The binder, a nanobody, covered a largely helical surface of an HPt domain-containing protein from Rhodobacterales, where acidic side chains surround a strip of hydrophobic ones.

Target sequence: MSLSASKQLPAGLPEVLRAAHDVFINLTTDRILQIEALTVAINKGEDPEPAAREIAQIAHKIAGVAGTLGYPDIGDLARSVEQSLKADILAGAPLQNWSSINPAIEDLLDAMEEVI

Starting nanobody: QVQLVESGGGLVQAGDSLRLSCAASGRGVRLGPMGWFRQALGKEREFVAVIIFINGITYYTDSVKGRFTISRDNAKNTVYLQMNSLKPEDTAVYYCARLLTTDPRYVYSPDDYHYWGQGTQVTVSS

Co-folded model of the target and the binder:
Amino acid sequence: MSLSASKQLPAGLPEVLRAAHDVFINLTTDRILQIEALTVAINKGEDPEPAAREIAQIAHKIAGVAGTLGYPDIGDLARSVEQSLKADILAGAPLQNWSSINPAIEDLLDAMEEVI
Amino acid sequence: QVQLVESGGGLVQAGDSLRLSCAASGRGVRLGPMGWFRQALGKEREFVAVIIFINGITYYTDSVKGRFTISRDNAKNTVYLQMNSLKPEDTAVYYCARLLTTDPRYVYSPDDYHYWGQGTQVTVSS
Repeated sequence: MSLSASKQLPAGLPEVLRAAHDVFINLTTDRILQIEALTVAINKGEDPEPAAREIAQIAHKIAGVAGTLGYPDIGDLARSVEQSLKADILAGAPLQNWSSINPAIEDLLDAMEEVI
Repeated sequence: QVQLVESGGGLVQAGDSLRLSCAASGRGVRLGPMGWFRQALGKEREFVAVIIFINGITYYTDSVKGRFTISRDNAKNTVYLQMNSLKPEDTAVYYCARLLTTDPRYVYSPDDYHYWGQGTQVTVSS
């Protein structure tokens, strides 16, 4: 079966990174859906601080590898989302900047959809 | 963020066909399963059909198997329900809904769906 993970490697990515690249792509669909479900929960006011923490954790994982695997736009967006969510949590005011963070999450999700 | 809009409902005679459409719009993910539920007067919303976009697998409630077909048009972000051989017991408001997981264990319960349309009335007279 030809999977999304079988897509052509980004230009300039060494062949030795193919396995890591394919794992990243294979996880991307589930991460998109998971992040969107968490934003729905936040928008409904349903347990929003744990949801924000989970988005930050997923974004952290994406940011840690995306640039190295040939997706610097995704990596940069994920890092920004992670940092903004964690800063609000650390300040004791989770989601105080949700009006700017939510659109940034949508930008991240749009970029992720482009590669699957 | 995602908006779902149903269309294609109406009044028909038993044995007729109708095709319902569900157009998804707005900023959001288009990868989750999309399904149809229906609610007859005085009853709870019940599962009709779902398509899982990633693999194209479909599920149907027993009373519509062989008569209804769910399909998709990814280019238009639209899901269809082709309803053939309609019966008076198919009379209901039909709702489009979107699920944000590909796990088929969650496709049957309306409580697990994240987005809902406004509904379109289907009335089948004898």

Numbering runs sequentially along each chain, not by an antibody scheme. At the start, CDR1 faced the target's Glu106, Asp107, Asp110 and Glu113, with its Leu31 against the target's Ile32 and Ile116. CDR3 lay across the target's Glu36, Ala37 and Val40, and CDR2 reached its Thr29.

All structures here were modelled, and every verdict on binding is a prediction drawn from them, not a measurement. A script chose the changes, making each on the best design so far, the baseline.

## Step 1: G28H

Introduced into the starting binder, G28H was predicted to improve binding greatly. Gly28 in CDR1 had only grazed the target. Histidine hydrogen-bonded to the target's Glu106 and Glu113 and lay against Leu109 and Asp110, probably because its ring offers both polar nitrogens and a flat face. Elsewhere, the binder's Arg30, Leu100 and Thr102 gained contacts, while Arg27 and Tyr115 lost some. This became the baseline.

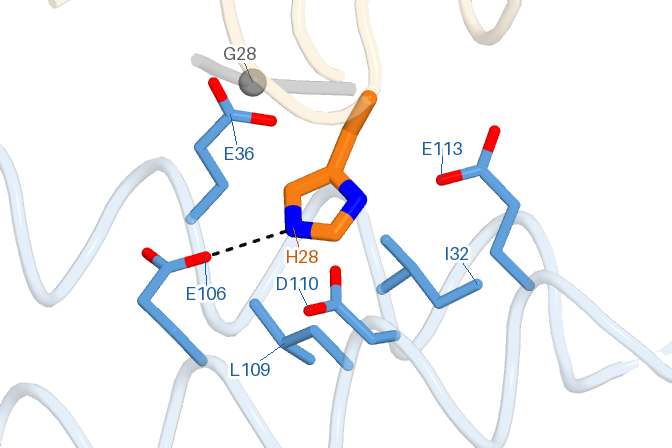
G28H near target Glu106, Leu109, Asp110 and Glu113, with the old side chain gray, the new one orange and target residues blue. The close-ups each come from a single predicted structure, whose polar contacts are dashed; only those that persist from model to model count as bonds in the text.

## Step 2: L100I

L100I came out far behind the baseline in predicted binding. Like leucine, isoleucine at this CDR3 position touched the target's Leu33, Glu36 and Ala37, although the binder's His114 lost Ala37. The contacts hardly explain so large a drop; branching nearer the backbone may have fitted poorly.

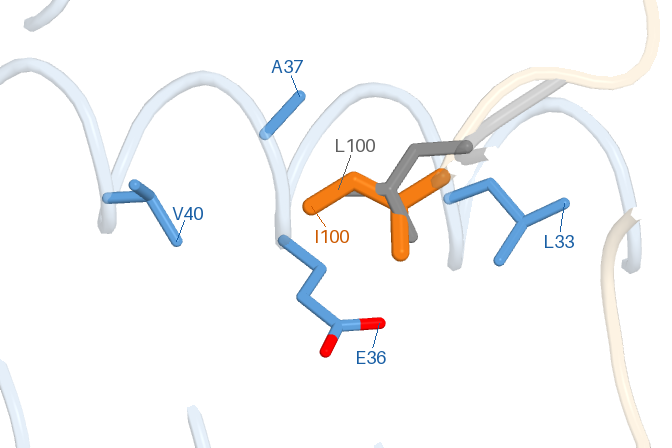
L100I with target Leu33, Glu36, Ala37 and Val40.

## Step 3: R98A

R98A appeared unfavorable to predicted binding. Arg98 in CDR3 had formed a salt bridge with the target's Glu36, which alanine could not replace. The binder's Arg30 also lost hydrogen bonds to the target backbone, so the cost may have spread beyond the missing charge.

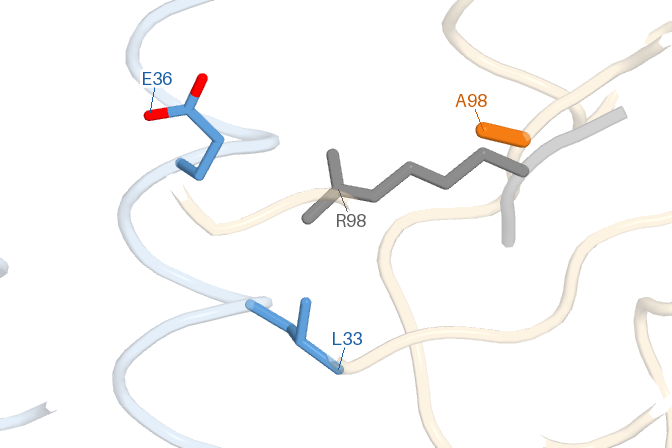
R98A with target Leu33 and Glu36.

## Step 4: T102N

The computed outcome of T102N was essentially no change. Thr102 in CDR3 had hydrogen-bonded to the target's Asp30 through both backbone and side chain, whereas asparagine only brushed that area. Those bonds apparently mattered little, and threonine stayed.

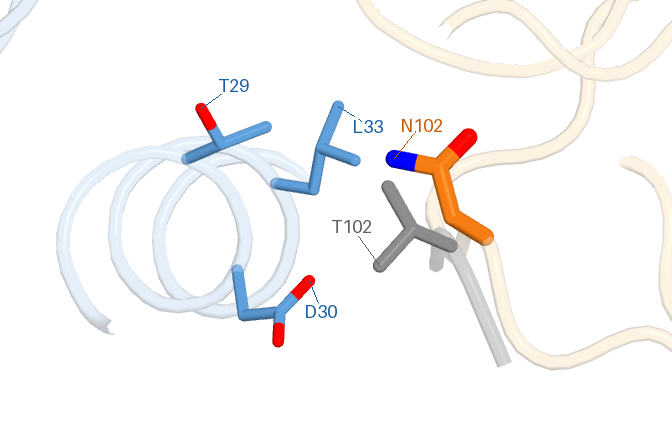
T102N with target Thr29, Asp30 and Leu33.

## Step 5: H28G and R30N

Together, H28G and R30N were predicted to impair binding severely. Glycine gave up the histidine's hydrogen bonds and packing. Asparagine lost Arg30's salt bridge to the target's Glu113 and its bonds to the backbone of Glu113 and Ile116. Step 1 suggested that the reversion was costly, but the share owed to R30N was unclear.

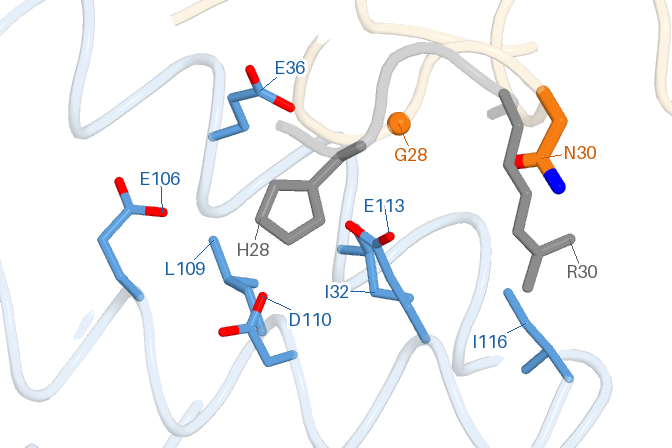
H28G and R30N with target Glu106, Leu109, Asp110, Glu113 and Ile116.

## Step 6: R30W

R30W fell far behind the baseline in the prediction. Tryptophan rested against the target's Glu113 and Ile116 but made neither the salt bridge nor the backbone hydrogen bonds. Bulk seemed a poor substitute for positive charge at this acidic end of the target chain.

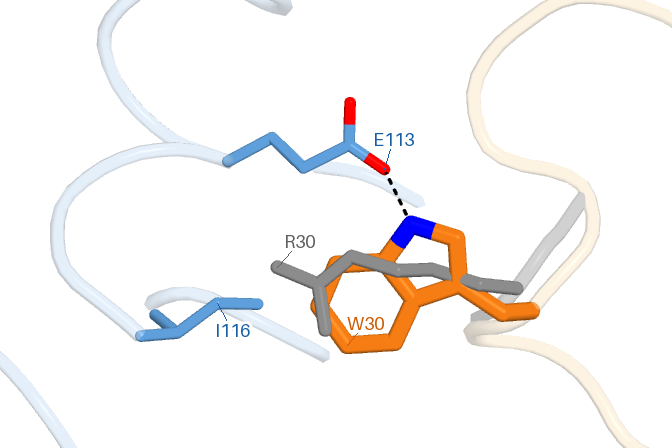
R30W with target Glu113 and Ile116.

## Step 7: L100R

In the model, L100R looked unfavorable to binding. Arginine kept only the target's Ala37 among leucine's partners, and the binder's Tyr115 lost its hydrogen bond to Glu36. Despite the acids nearby, this spot seemed to suit a hydrophobic side chain better than a positive one.

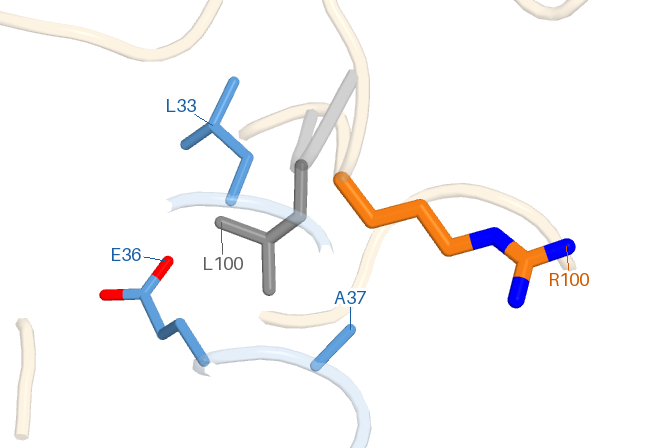
L100R with target Leu33, Glu36 and Ala37.

## Step 8: R27M and Y115F

The predicted result of R27M with Y115F was a large loss. Arg27 in CDR1 had formed salt bridges with the target's Glu106 and Asp110; methionine found no lasting partner. In CDR3, phenylalanine lacked the hydroxyl that had bonded to the target's Glu36 and only skimmed Val40. Other CDR1 contacts slipped too, and neither change could be blamed separately.

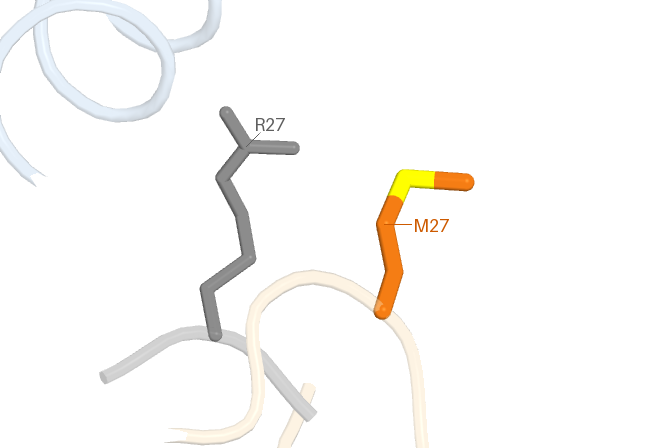
R27M, with no target residue close enough to be drawn.

## Step 9: L100V and T102P

Introduced together, L100V and T102P were expected to weaken binding greatly. Valine kept leucine's partners, while proline leaned on the target's Asp30 and Leu33 without threonine's hydrogen bonds. Valine branches as isoleucine does, and proline constrains the backbone, so either might have distorted the fit.

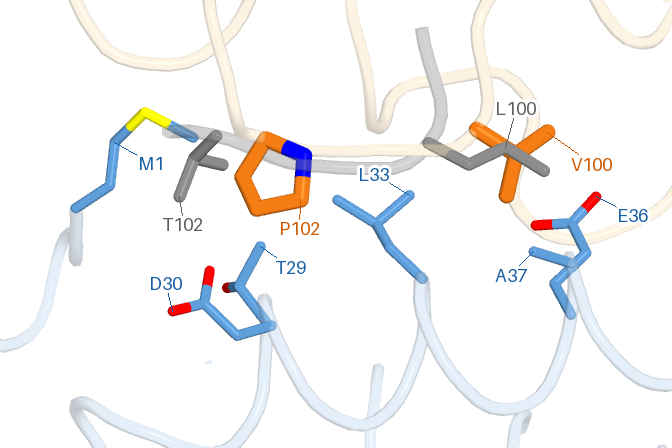
L100V and T102P with target Asp30, Leu33, Glu36 and Ala37.

## Step 10: R98Y and L100D

R98Y with L100D placed far behind the baseline in predicted binding. No reliable binding arrangement emerged, so new contacts could not be read. Removing the arginine paired with the target's Glu36 while putting an acid nearby was plausibly a poor electrostatic match.

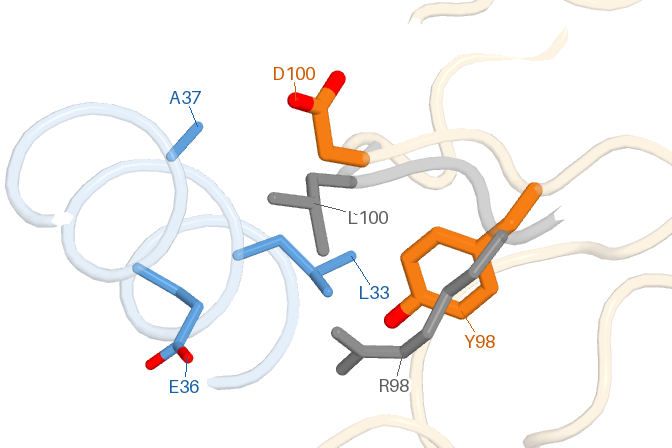
R98Y and L100D with target Leu33, Glu36 and Ala37.

## Step 11: R30H

R30H seemed unfavorable to modelled binding. Histidine touched and hydrogen-bonded to the target's Glu113, but lost the salt bridge and backbone bonds. Shorter and mostly uncharged, it apparently did only part of arginine's job.

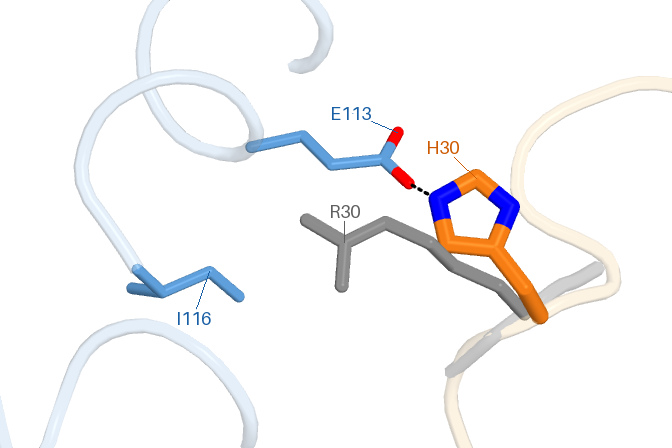
R30H with target Glu113 and Ile116.

## Step 12: I54K

The computed outcome of I54K was an improvement. Ile54 in CDR2 had only grazed the target's Thr29, and lysine made no persistent contact, so the contacts do not explain the gain. Extra positive charge near an acidic surface is one possibility. The change joined G28H in the baseline.

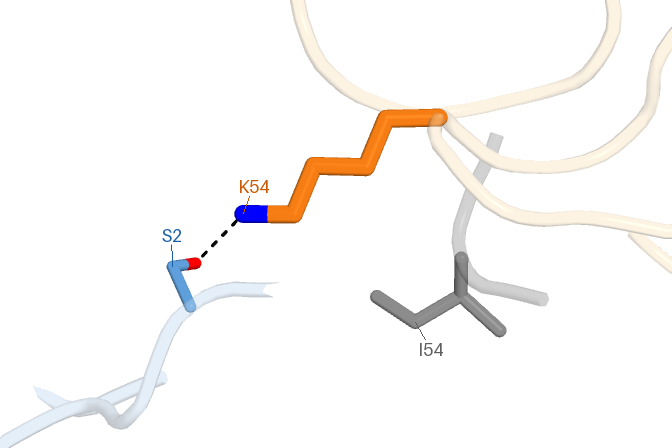
I54K with target Ser2.

## Step 13: T102N

Introduced into the updated baseline, T102N was predicted to have no appreciable effect on binding. This time asparagine hydrogen-bonded to the target's Asp30, just as threonine did. Either small polar residue seemed adequate, and threonine was retained.

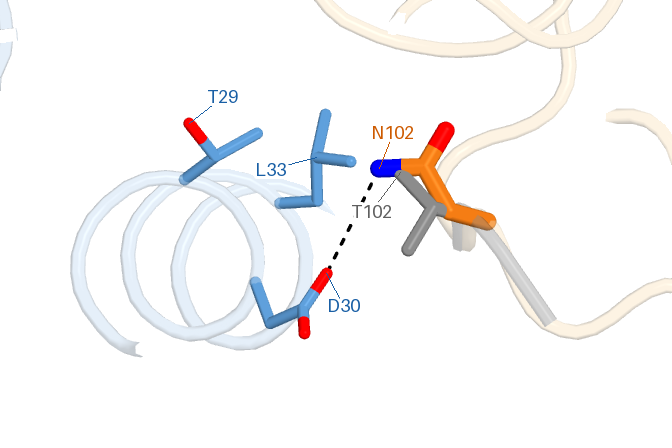
T102N with target Thr29, Asp30 and Leu33.

## Step 14: L100H and Y115W

L100H with Y115W trailed the baseline in the prediction. Histidine sat only loosely over the target's Leu33 and Ala37. Tryptophan exchanged tyrosine's hydrogen bond for packing against the target's Glu36, Ala37 and Val40. Losing leucine's fit may have outweighed that packing, though the changes were not separated.

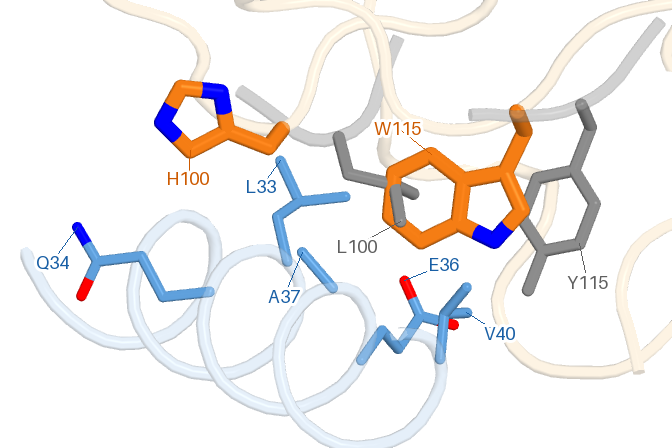
L100H and Y115W with target Leu33, Glu36, Ala37 and Val40.

## Step 15: R27Y and G32D

R27Y with G32D looked strongly unfavorable to predicted binding. Tyrosine lost Arg27's contacts with the target's Glu106 and Asp110, while aspartate, like glycine, just brushed its Leu33. The nanobody shifted: Arg30 now paired with the target's Glu36 and Glu106, and His28 lost Leu109 and Glu113. Making CDR1 less positive may have unsettled it.

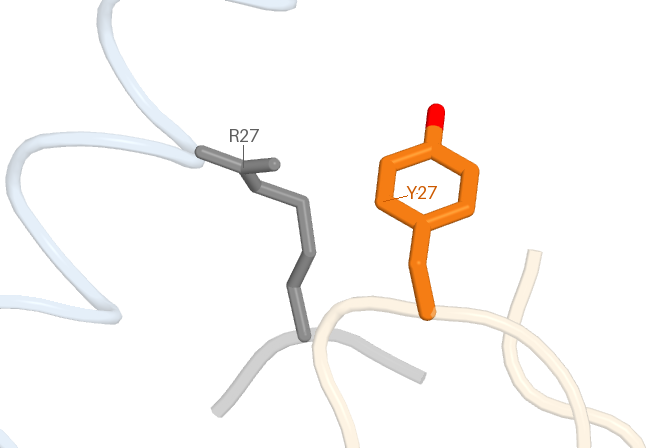
R27Y, with no target residue close enough to be drawn.

## Step 16: R27K and Y115I

The modelled result of R27K with Y115I was a large loss. Lysine preserved the salt bridge to the target's Asp110 but not the contact with Glu106. Isoleucine lost the bond to the target's Glu36 and scarcely reached Val40, and the binder's Arg30 and Leu31 loosened around Glu113. Arginine's broad tip, the aromatic ring or both may have been missed.

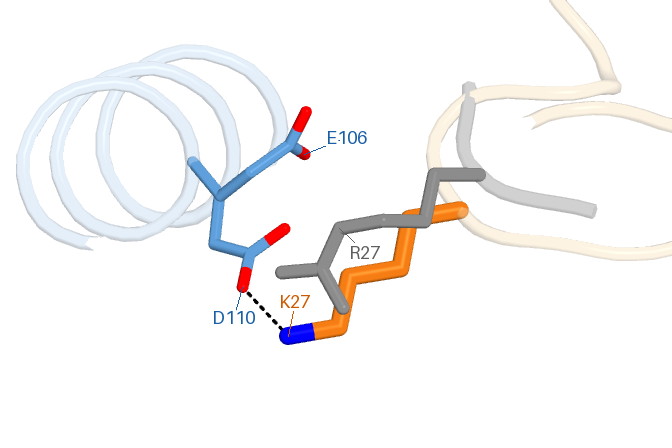
R27K with target Glu106 and Asp110.

## Step 17: H28I

In this baseline, H28I was predicted to impair binding greatly. Histidine had lain against the target's Ile32, Leu109 and Asp110 and hydrogen-bonded to Glu113; isoleucine merely grazed Glu113. Alongside the glycine result, this suggested that the site needs a flat, polar ring more than simple bulk.

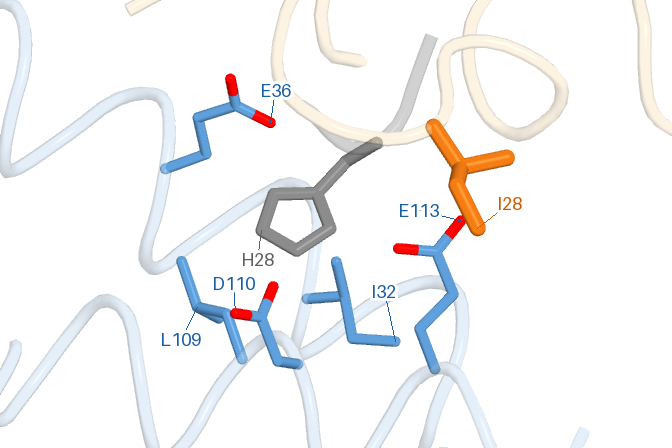
H28I with target Ile32, Leu109, Asp110 and Glu113.

## Step 18: P33A and Y115F

P33A with Y115F came out ahead of the baseline in predicted binding. Neither proline nor alanine at this CDR1 position held a target contact. Phenylalanine traded the hydrogen bond to the target's Glu36 for packing against Val40, while the binder's His28 gained Glu36 and its Leu31 gained Leu33. Alanine may have let the loop settle, but credit could not be divided. Both changes were kept, which made R27M the likelier cause of the loss in step 8.

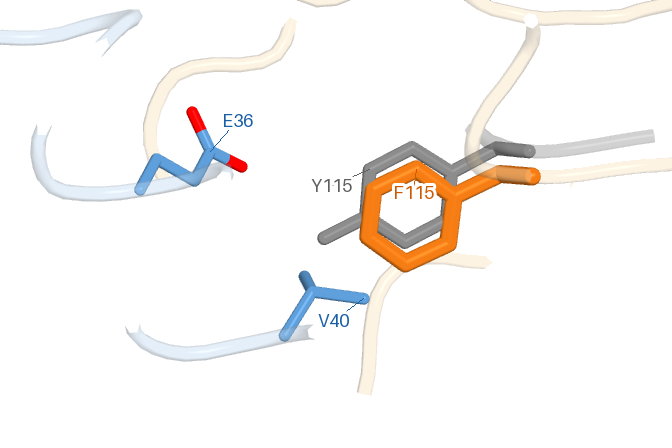
Y115F with target Glu36 and Val40.

## The resulting design

The best design carried G28H, P33A, I54K and Y115F. It was predicted to bind far better than the start, with a confidently modelled interface.

Final sequence: QVQLVESGGGLVQAGDSLRLSCAASGRHVRLGAMGWFRQALGKEREFVAVIIFKNGITYYTDSVKGRFTISRDNAKNTVYLQMNSLKPEDTAVYYCARLLTTDPRYVYSPDDYHFWGQGTQVTVSS

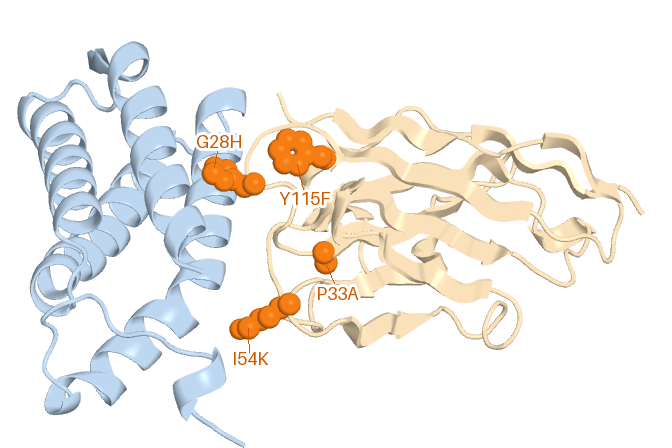
The whole final complex, with the target pale blue, the binder pale orange and side chains that differ from the start as orange spheres.

## What this target wants

The predictions favored positive and hydrogen-bonding side chains in CDR1, facing the target's acidic patch. His28 gave the largest gain, bridging Glu106 and Glu113 over Leu109. Arg30 paired with Glu113, and Arg27 with Asp110, though Arg27 was only ever replaced alongside another change. Leu31, never varied, covered the target's Ile32, Leu33 and Ile116.

In CDR3, they favored Arg98 opposite the target's Glu36 and, specifically, leucine at 100 over Leu33 and Ala37. Position 102 accepted threonine or asparagine. Phenylalanine at 115, against the target's Val40, did well when paired with the binder's Ala33. Lysine at 54 helped without a lasting contact.

The predictions argued against replacing the arginines at 27, 30 and 98, putting glycine or isoleucine at 28, or using beta-branched or polar residues at 100. Added acids also fared badly, though only tried in pairs of changes. Throughout, keeping the same target neighbours did not ensure the same predicted binding.